# Designing a minibinder against a bacterial Big-1 domain-containing protein

How can a small protein grip a site that combines exposed backbone, greasy side chains and scattered charges? On this bacterial Big-1 domain-containing protein, a strand offers hydrogen bonds from V13 to I20, a helical patch presents P51, A54, L55 and P57, and acidic residues dot the site. A binder has to cover the nonpolar surface while leaving polar groups with partners or water.

All structures and binding changes here come from computation, and none has been measured.

Target: MIVVYDKRTNELVGVAMEVIDNGTSRQPTLEELYPDRDRSNLGFLHVKDSPKYALHPDRWQAKFDESGTPVGIERRPTPLRLYLATDAIDTDGDDLPELIADGQSKATITVEVKYARGDLFTEELTLNFKTTGGALSARRVTTNTGQATVELTSSLETVSVTVEVSAEGATSSSLGFEFMPRKQ

Starting binder, 71 residues: SLLEEWQKKFDELIKKINKNDPDSLDEFFELIRKGKEEMKKNKLSYIIVILLDDEGKLEVKIRDVKKLKKR

Backbone model:
């Protein structure tokens, strides 16, 4: 198969699954693959047929040797996205989940690991958590079936806090919370 | 034409794949296999290309090689 990549980013932009010309298999030209766009920033590489490059080009990039010659395909450094959700609710309508600033109120934060196209990444991935306030139940958690959870416990301070999650191969993501005074 | 008929079949199935329908991947590979067999039996000159658009969605293009050479 022929893999096409963007020379500026090395990311895959498409594949040619098969070219038949008068009954004979051959290599396509970039003009035949991309007749209606600028091709000056496109490169291509021959690889052994693999469905994964055709269906998940967003996970892969071209690999180069020291001379700048394309020699293969490798995983992209950050193909994954981290999606955060929480059971804490926004009671005052300002779009931030709230906890009572009593040092004991808790929120569950769930992280889901997906590729850019939205399919779940089910392999084990170590997640690193940071917060600007409160206390996390763990700072490092390994995913199971594309998911992991941690618990945030409020502090005594009335503050806005940010919880950030990072992992190898993923863009970092964050979720904001407000620690609010208890109503009398 | 036969290429246009197959293009329509792929367009319909790729919409399911872009919505992450879990059953659509097996259907897609089977459609590719059937399409190649029929186009080869009819001695067509063709290109099958799978592309990412700017939104990260997949597209399938089936092109007539002979029509491209006129451009």
């Amino acid at each position: 198969m022929i893999v096409v990549y963007d020379k500026r980013t090395n990311e895959l932009v498409g594949v040619a699954m098969e070219v038949i010309d008068n009954g004979t298999s051959r290599q396509p030209t970039l003009e035949e693959l991309y007749p209606d766009r600028d091709r000056s920033n496109l490169g291509f590489l021959h690889v052994k047929d693999s469905p994964k490059y055709a269906l998940h080009p967003d996970r892969w990039q071209a690999k180069f040797d020291e001379s700048g010659t394309p020699v293969g395909i490798e995983r992209r450094p950050t193909p994954l996205r981290l999606y955060l959700a929480t059971d804490a609710i926004d009671t005052d309508g300002d779009d931030l989940p709230e906890l009572i600033a009593d040092g004991q109120s808790k929120a569950t934060i769930t992280v889901e690991v997906k590729y850019a196209r939205g399919d779940l990444f089910t392999e084990e991935l170590t997640l690193n958590f940071k917060t600007t306030g409160g206390a996390l139940s763990a700072r490092r958690v390994t995913t199971n079936t594309g998911q992991a959870t941690v618990e945030l416990t409020s502090s005594l301070e009335t503050v806005s806090v940010t919880v950030e999650v990072s992992a190898e191969g993923a863009t970092s993501s964050s979720l904001g919370f407000e620690f609010m005074p208890r109503k009398q | 034409s036969l290429l246009e008929e197959w293009q329509k079949k792929f367009d319909e199935l790729i919409k399911k794949i872009n919505k992450n329908d879990p059953d659509s991947l097996d259907e897609f590979f089977e459609l590719i296999r059937k399409g190649k067999e029929e186009m080869k039996k009819n001695k067509l000159s063709y290109i099958i290309v799978i592309l990412l658009d700017d939104e990260g969605k997949l597209e399938v293009k089936i092109r007539d090689v002979k029509k491209l050479k006129k451009r």

Each variant makes replacements in the incumbent, the best binder so far, and is compared with it. Replacements come three at a time, so explanations are inferences.

## Variant 1

Binder L25 rests on target L55, V49 touches target L33, and K36 forms a salt bridge with target E18. What do L25D, K36R and V49L do?

Prediction: The variant binds more tightly and becomes the incumbent. D25 keeps the L55 contact and hydrogen-bonds to target H56. R36 trades E18 for target D49 and M17, while L49 adds target A16. These gains apparently outweigh losing the salt bridge from binder K40 to E18.

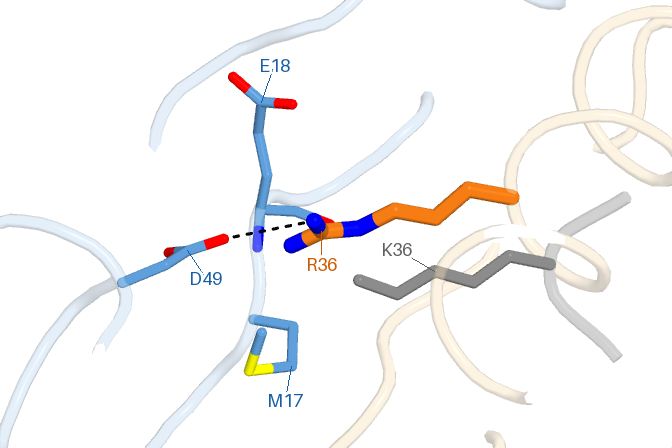
K36R beside target M17, E18 and D49, with the old side chain gray, the new one orange and target residues blue. Throughout, dashed lines are the polar contacts of just the one model drawn; the text counts only contacts that most of the models share.

## Variant 2

Binder D25 engages target L55 and H56, L58 touches target L55, P57 and R117, and V65 only grazes the target. How do D25Y, L58I and V65E fare?

Prediction: Binding weakens, and the incumbent stays. Y25 loses the hydrogen bond and I58 loses P57. E65 pairs with target R26 but also approaches target D21 and E32, where repulsion may cancel the benefit.

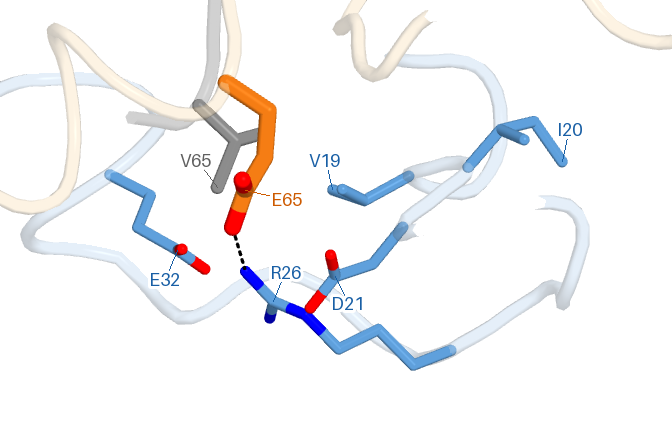
V65E among target V19, I20, D21, R26 and E32.

## Variant 3

Binder D25 hydrogen-bonds to target H56, K43 brushes target N22 and G23, and L68 leans on target E32. What follows from D25W, K43Y and L68K?

Prediction: This variant binds more weakly and is dropped. W25 covers target A54 and L55 without bonding to H56, and neither Y43 nor K68 finds a lasting partner. Binder F28 and L58 lose L55, suggesting that the bulky indole disturbs its neighbours.

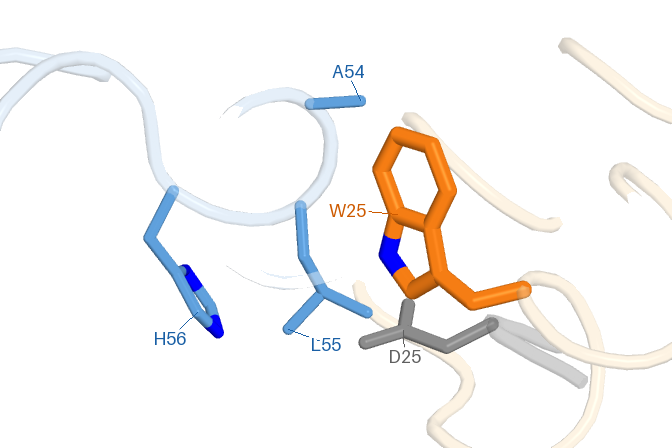
D25W near target A54, L55 and H56.

## Variant 4

Binder F29 touches target M17, P51, A54 and L55. I47 meets target V19 and E32, and I50 meets target V15 and A54. What happens with F29W, I47T and I50F?

Prediction: Binding is much tighter, giving a new incumbent. F50 keeps its backbone bond to V15 and spans M17, A54 and L55, while W29 lies against target D49 and P51. T47 hydrogen-bonds to the backbone of target E18. The phenyl ring plausibly fills the space between the target's strand and helix, though all three replacements may contribute.

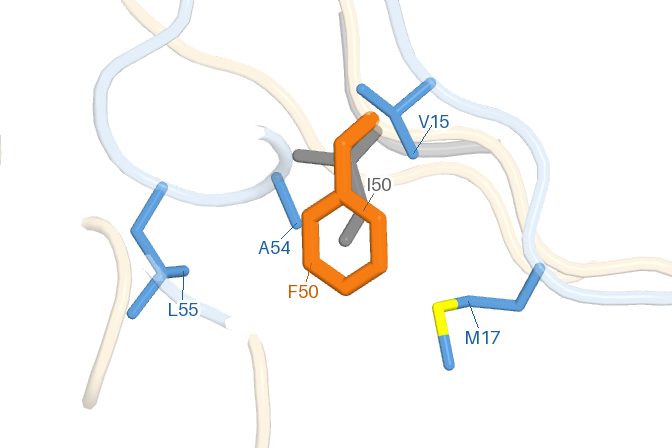
I50F with target V15, M17, A54 and L55.

## Variant 5

Binder D25 now touches target P51, L49 meets target A16 and L33, and L52 covers target P57 and D58. Where do D25H, L49A and L52I lead?

Prediction: The variant binds far more weakly, so the incumbent holds. H25 touches target L55, but A49 hardly reaches the target and I52 loses D58. Thinner packing along the binder's strand is a likely cost.

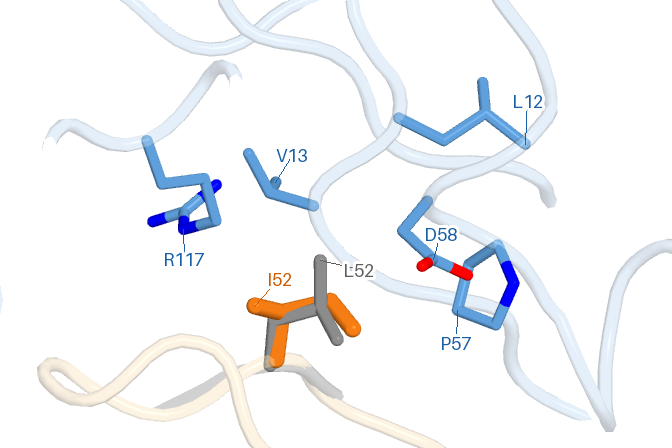
L52I with target L12, V13, P57, D58 and R117.

## Variant 6

Binder R36 bridges to target E18 and D49, F50 spans target M17, A54 and L55, and L58 touches target L55 and P57. What is the effect of R36K, F50L and L58F?

Prediction: Binding falls sharply, and the variant is discarded. K36 makes neither salt bridge, and L50 touches target V15 and A54 but gives up M17 and L55. F58 adds target R117, which seems too little to compensate.

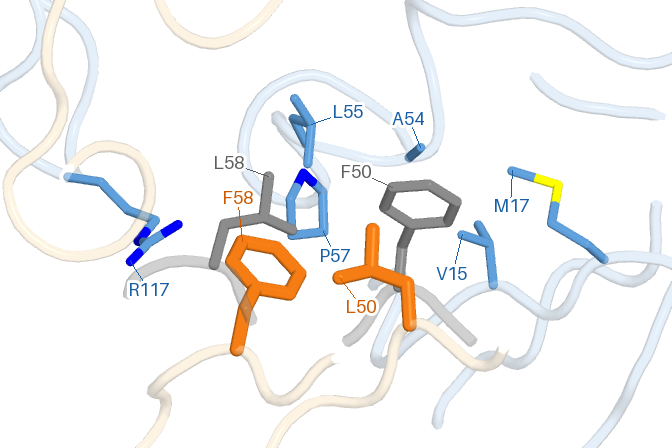
F50L and L58F with target V15, M17, A54, L55, P57 and R117.

## Variant 7

Binder N20 and R63 hydrogen-bond to the backbone of target L120 and L33, respectively, while I32 skims target M17. How does binding respond to N20G, I32V and R63I?

Prediction: It tightens, and this variant takes over as incumbent. Both hydrogen bonds disappear, but V32 settles against M17 and binder D25 regains target L55 and its bond to H56. A better seating of the binder's second helix may be responsible.

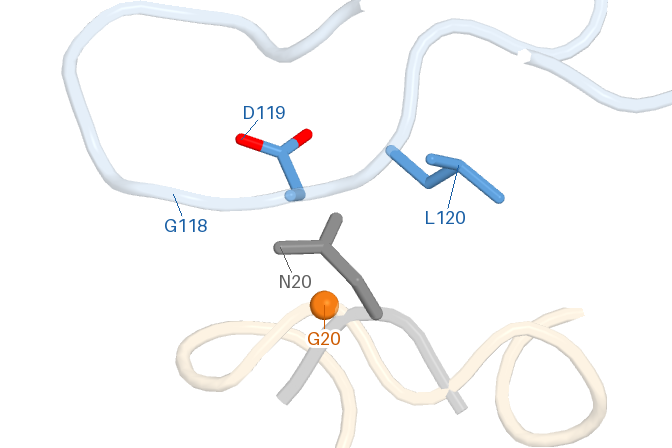
N20G near target G118, D119 and L120.

## Variant 8

Binder R36 now rests on target M17, L49 makes only glancing contacts, and L52 covers target P57 and D58. What do R36M, L49H and L52M bring?

Prediction: Binding is about the same, and the incumbent remains. The methionines preserve the old packing, which may explain the tolerance. H49 hydrogen-bonds to target Y34 and M52 makes a backbone bond with target V13, without a net gain.

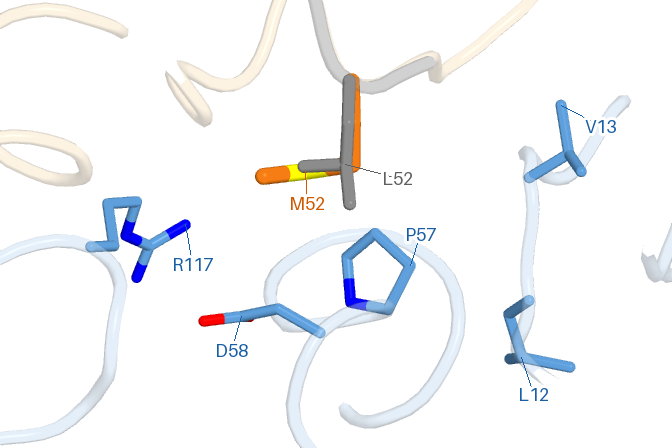
L52M with target L12, V13, P57, D58 and R117.

## Variant 9

Binder R36 touches target M17, Y46 pairs with target I20, and the backbone of G56 bonds to target R117. How do R36W, Y46H and G56Q compare?

Prediction: The variant binds more weakly and is set aside. H46 keeps the pairing, W36 adds I20 and a bond to target E18's backbone, and Q56 bonds to target R76 instead of R117. Binder F50 loses M17, so the additions may come at the expense of central packing.

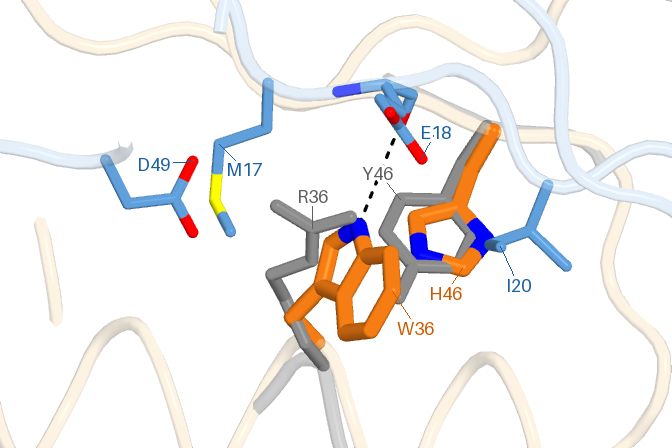
R36W and Y46H with target M17, E18, I20 and D49.

## Variant 10

Binder K43 grazes target N22, L52 covers target P57 and D58, and L58 meets target L55 and P57. What results from K43I, L52S and L58F?

Prediction: Weaker binding leaves the incumbent in place. I43 and F58 have the same partners as before, but S52 loses P57. A small polar side chain probably covers the proline ring poorly.

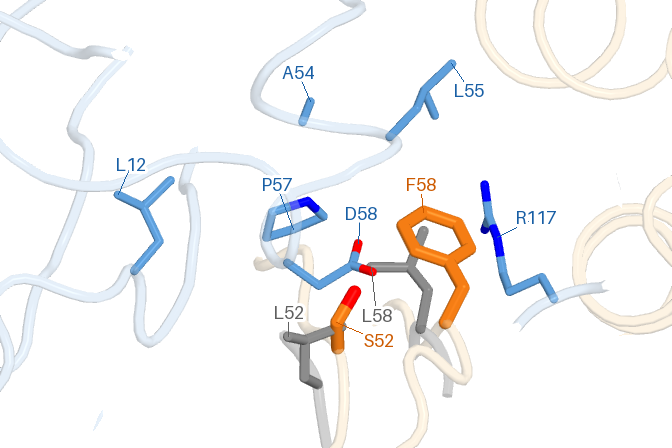
L58F and L52S with target L12, A54, L55, P57, D58 and R117.

## Variant 11

Binder I17 touches target L55, L44 brushes target I20 and N22, and F50 contacts target V15, M17, A54 and L55. What comes of I17F, L44M and F50W?

Prediction: The variant binds much more weakly and is not kept. W50 retains every partner, F17 adds target H56, and M44 stays peripheral. Binder R36 loses M17, but the contacts hardly explain so large a drop; crowding by the bigger rings is possible.

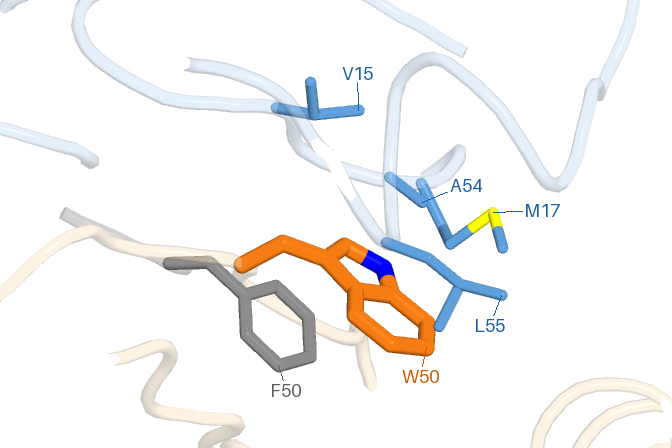
F50W with target V15, M17, A54 and L55.

## Variant 12

Binder I17 and L58 both touch target L55, L58 also meets target P57, and I63 skims target E32 and L33. What do I17P, L58I and I63R change?

Prediction: Binding is far weaker, so the incumbent stands. R63 restores the bond to L33's backbone and I58 adds target R117. However, P17 has no stable contact and binder D25 loses L55 and target H56. Proline may distort the first helix and shift this edge of the interface.

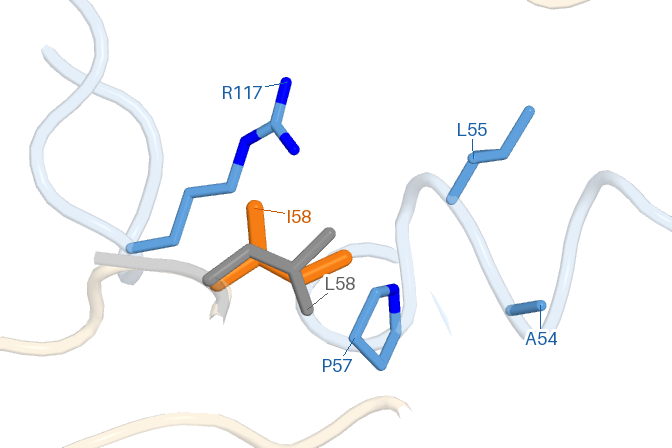
L58I with target A54, L55, P57 and R117.

## Variant 13

Binder K40 and Y46 lie against target I20, while T47 touches target V19 and bonds to target M17's backbone. How do K40R, Y46F and T47V perform?

Prediction: Binding is essentially unchanged, and the incumbent is retained. R40 and F46 still cover I20, so the tyrosine hydroxyl looks dispensable. V47 exchanges its hydrogen bond for contact with target L33, perhaps an even trade.

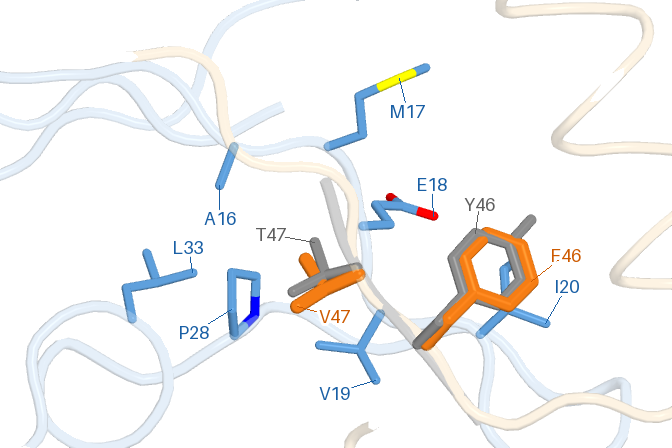
T47V and Y46F with target A16, M17, E18, V19, I20, P28 and L33.

## Variant 14

Binder F28 touches target L55, Y46 lies along target I20, and L58 meets target L55 and P57. What follows from F28H, Y46E and L58V?

Prediction: The variant binds about as tightly and does not displace the incumbent. H28 only grazes L55, V58 keeps just P57, and E46 retains only the backbone pairing. Binder F50 also loses L55. A backbone bond from binder L52 to target V13 may compensate, but the contacts leave this tolerance largely unexplained.

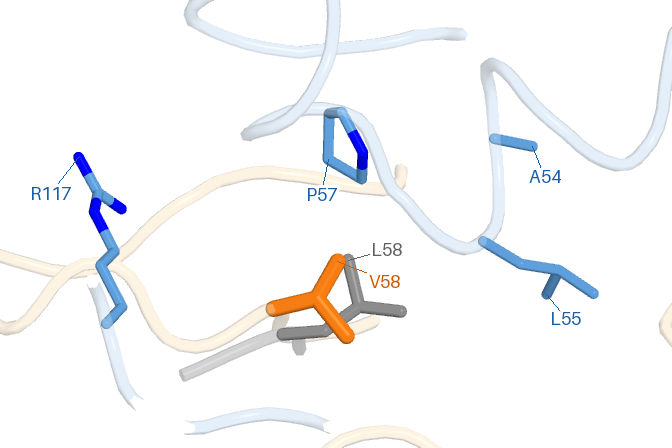
L58V with target A54, L55, P57 and R117.

## Variant 15

Binder V32 rests on target M17, L44 brushes target I20 and N22, and L52 covers target P57 and D58. What is the effect of V32A, L44M and L52V?

Prediction: Binding weakens, and the replacements are dropped. M44 changes little, while A32 loses M17 and V52 loses D58 despite a backbone bond to target V13. Both smaller side chains probably lack the reach.

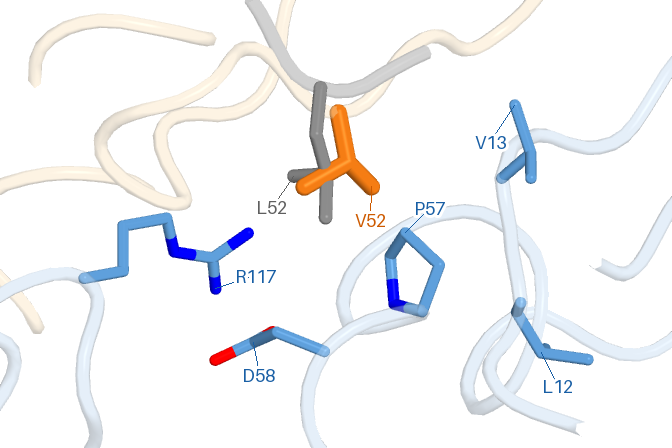
L52V with target L12, V13, P57, D58 and R117.

## Variant 16

Binder W29 and F50 both touch target M17, A54 and L55, and K40 lies on target I20 and G23. Where do W29I, K40S and F50V lead?

Prediction: The variant binds more weakly, and the incumbent stays. I29 touches only target P51, V50 packs only against A54, and S40 scarcely reaches I20. Binder R36 and I48 also lose M17, suggesting an underfilled centre.

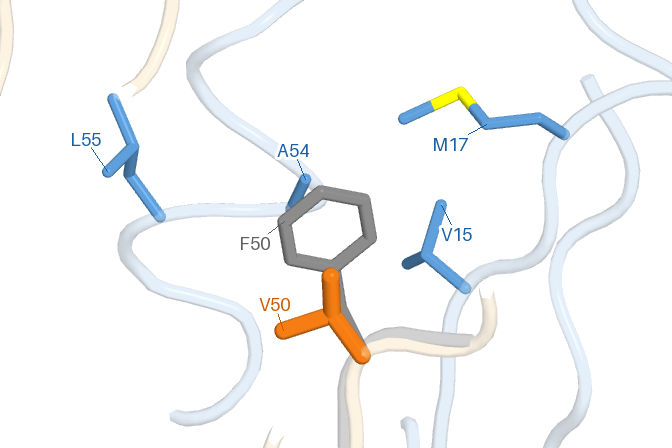
F50V with target V15, M17, A54 and L55.

## The best design

Variant 7 is the overall best, carrying the replacements from variants 1, 4 and 7. It is predicted to bind much more tightly than the start, with a confidently modelled interface.

Its sequence: SLLEEWQKKFDELIKKINKGDPDSDDEFWELVRKGREEMKKNKLSYTILFLLDDEGKLEVKIIDVKKLKKR

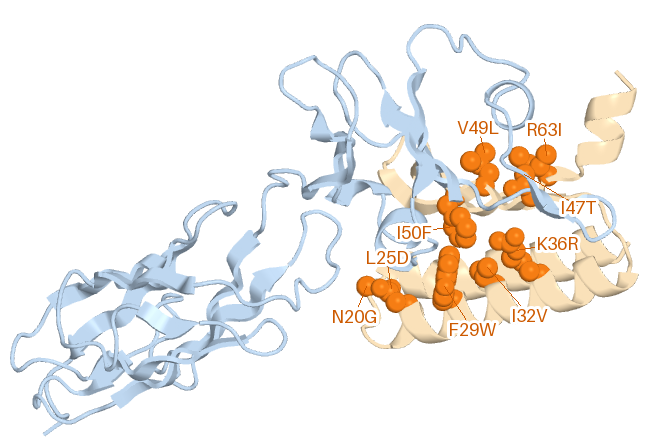
The whole final complex, with the target pale blue, the binder pale orange and side chains that differ from the start as orange spheres.

## What this target wants

The predictions favor a binder strand whose backbone at positions 46, 48 and 50 pairs with target I20, M17 and V15. Beside it, binder W29 and F50 cover target M17, A54 and L55, with binder V32 also reaching M17. Phenylalanine looks best sized for position 50, since variants with leucine, valine or tryptophan there are predicted to bind more weakly.

At the edges, the predictions favor aspartate at binder position 25 for target H56, and leucine or methionine at 52 to reach both target P57 and D58. Position 36 accepts arginine or methionine against target M17, while the side chains at 28, 46 and 47 allow some variety.

The choices to avoid are rings at 25, proline or phenylalanine at 17, short or beta-branched residues at 52, and an acid at 65 near target D21 and E32. Each appears only alongside other replacements, so these cautions remain inferences from computed binding.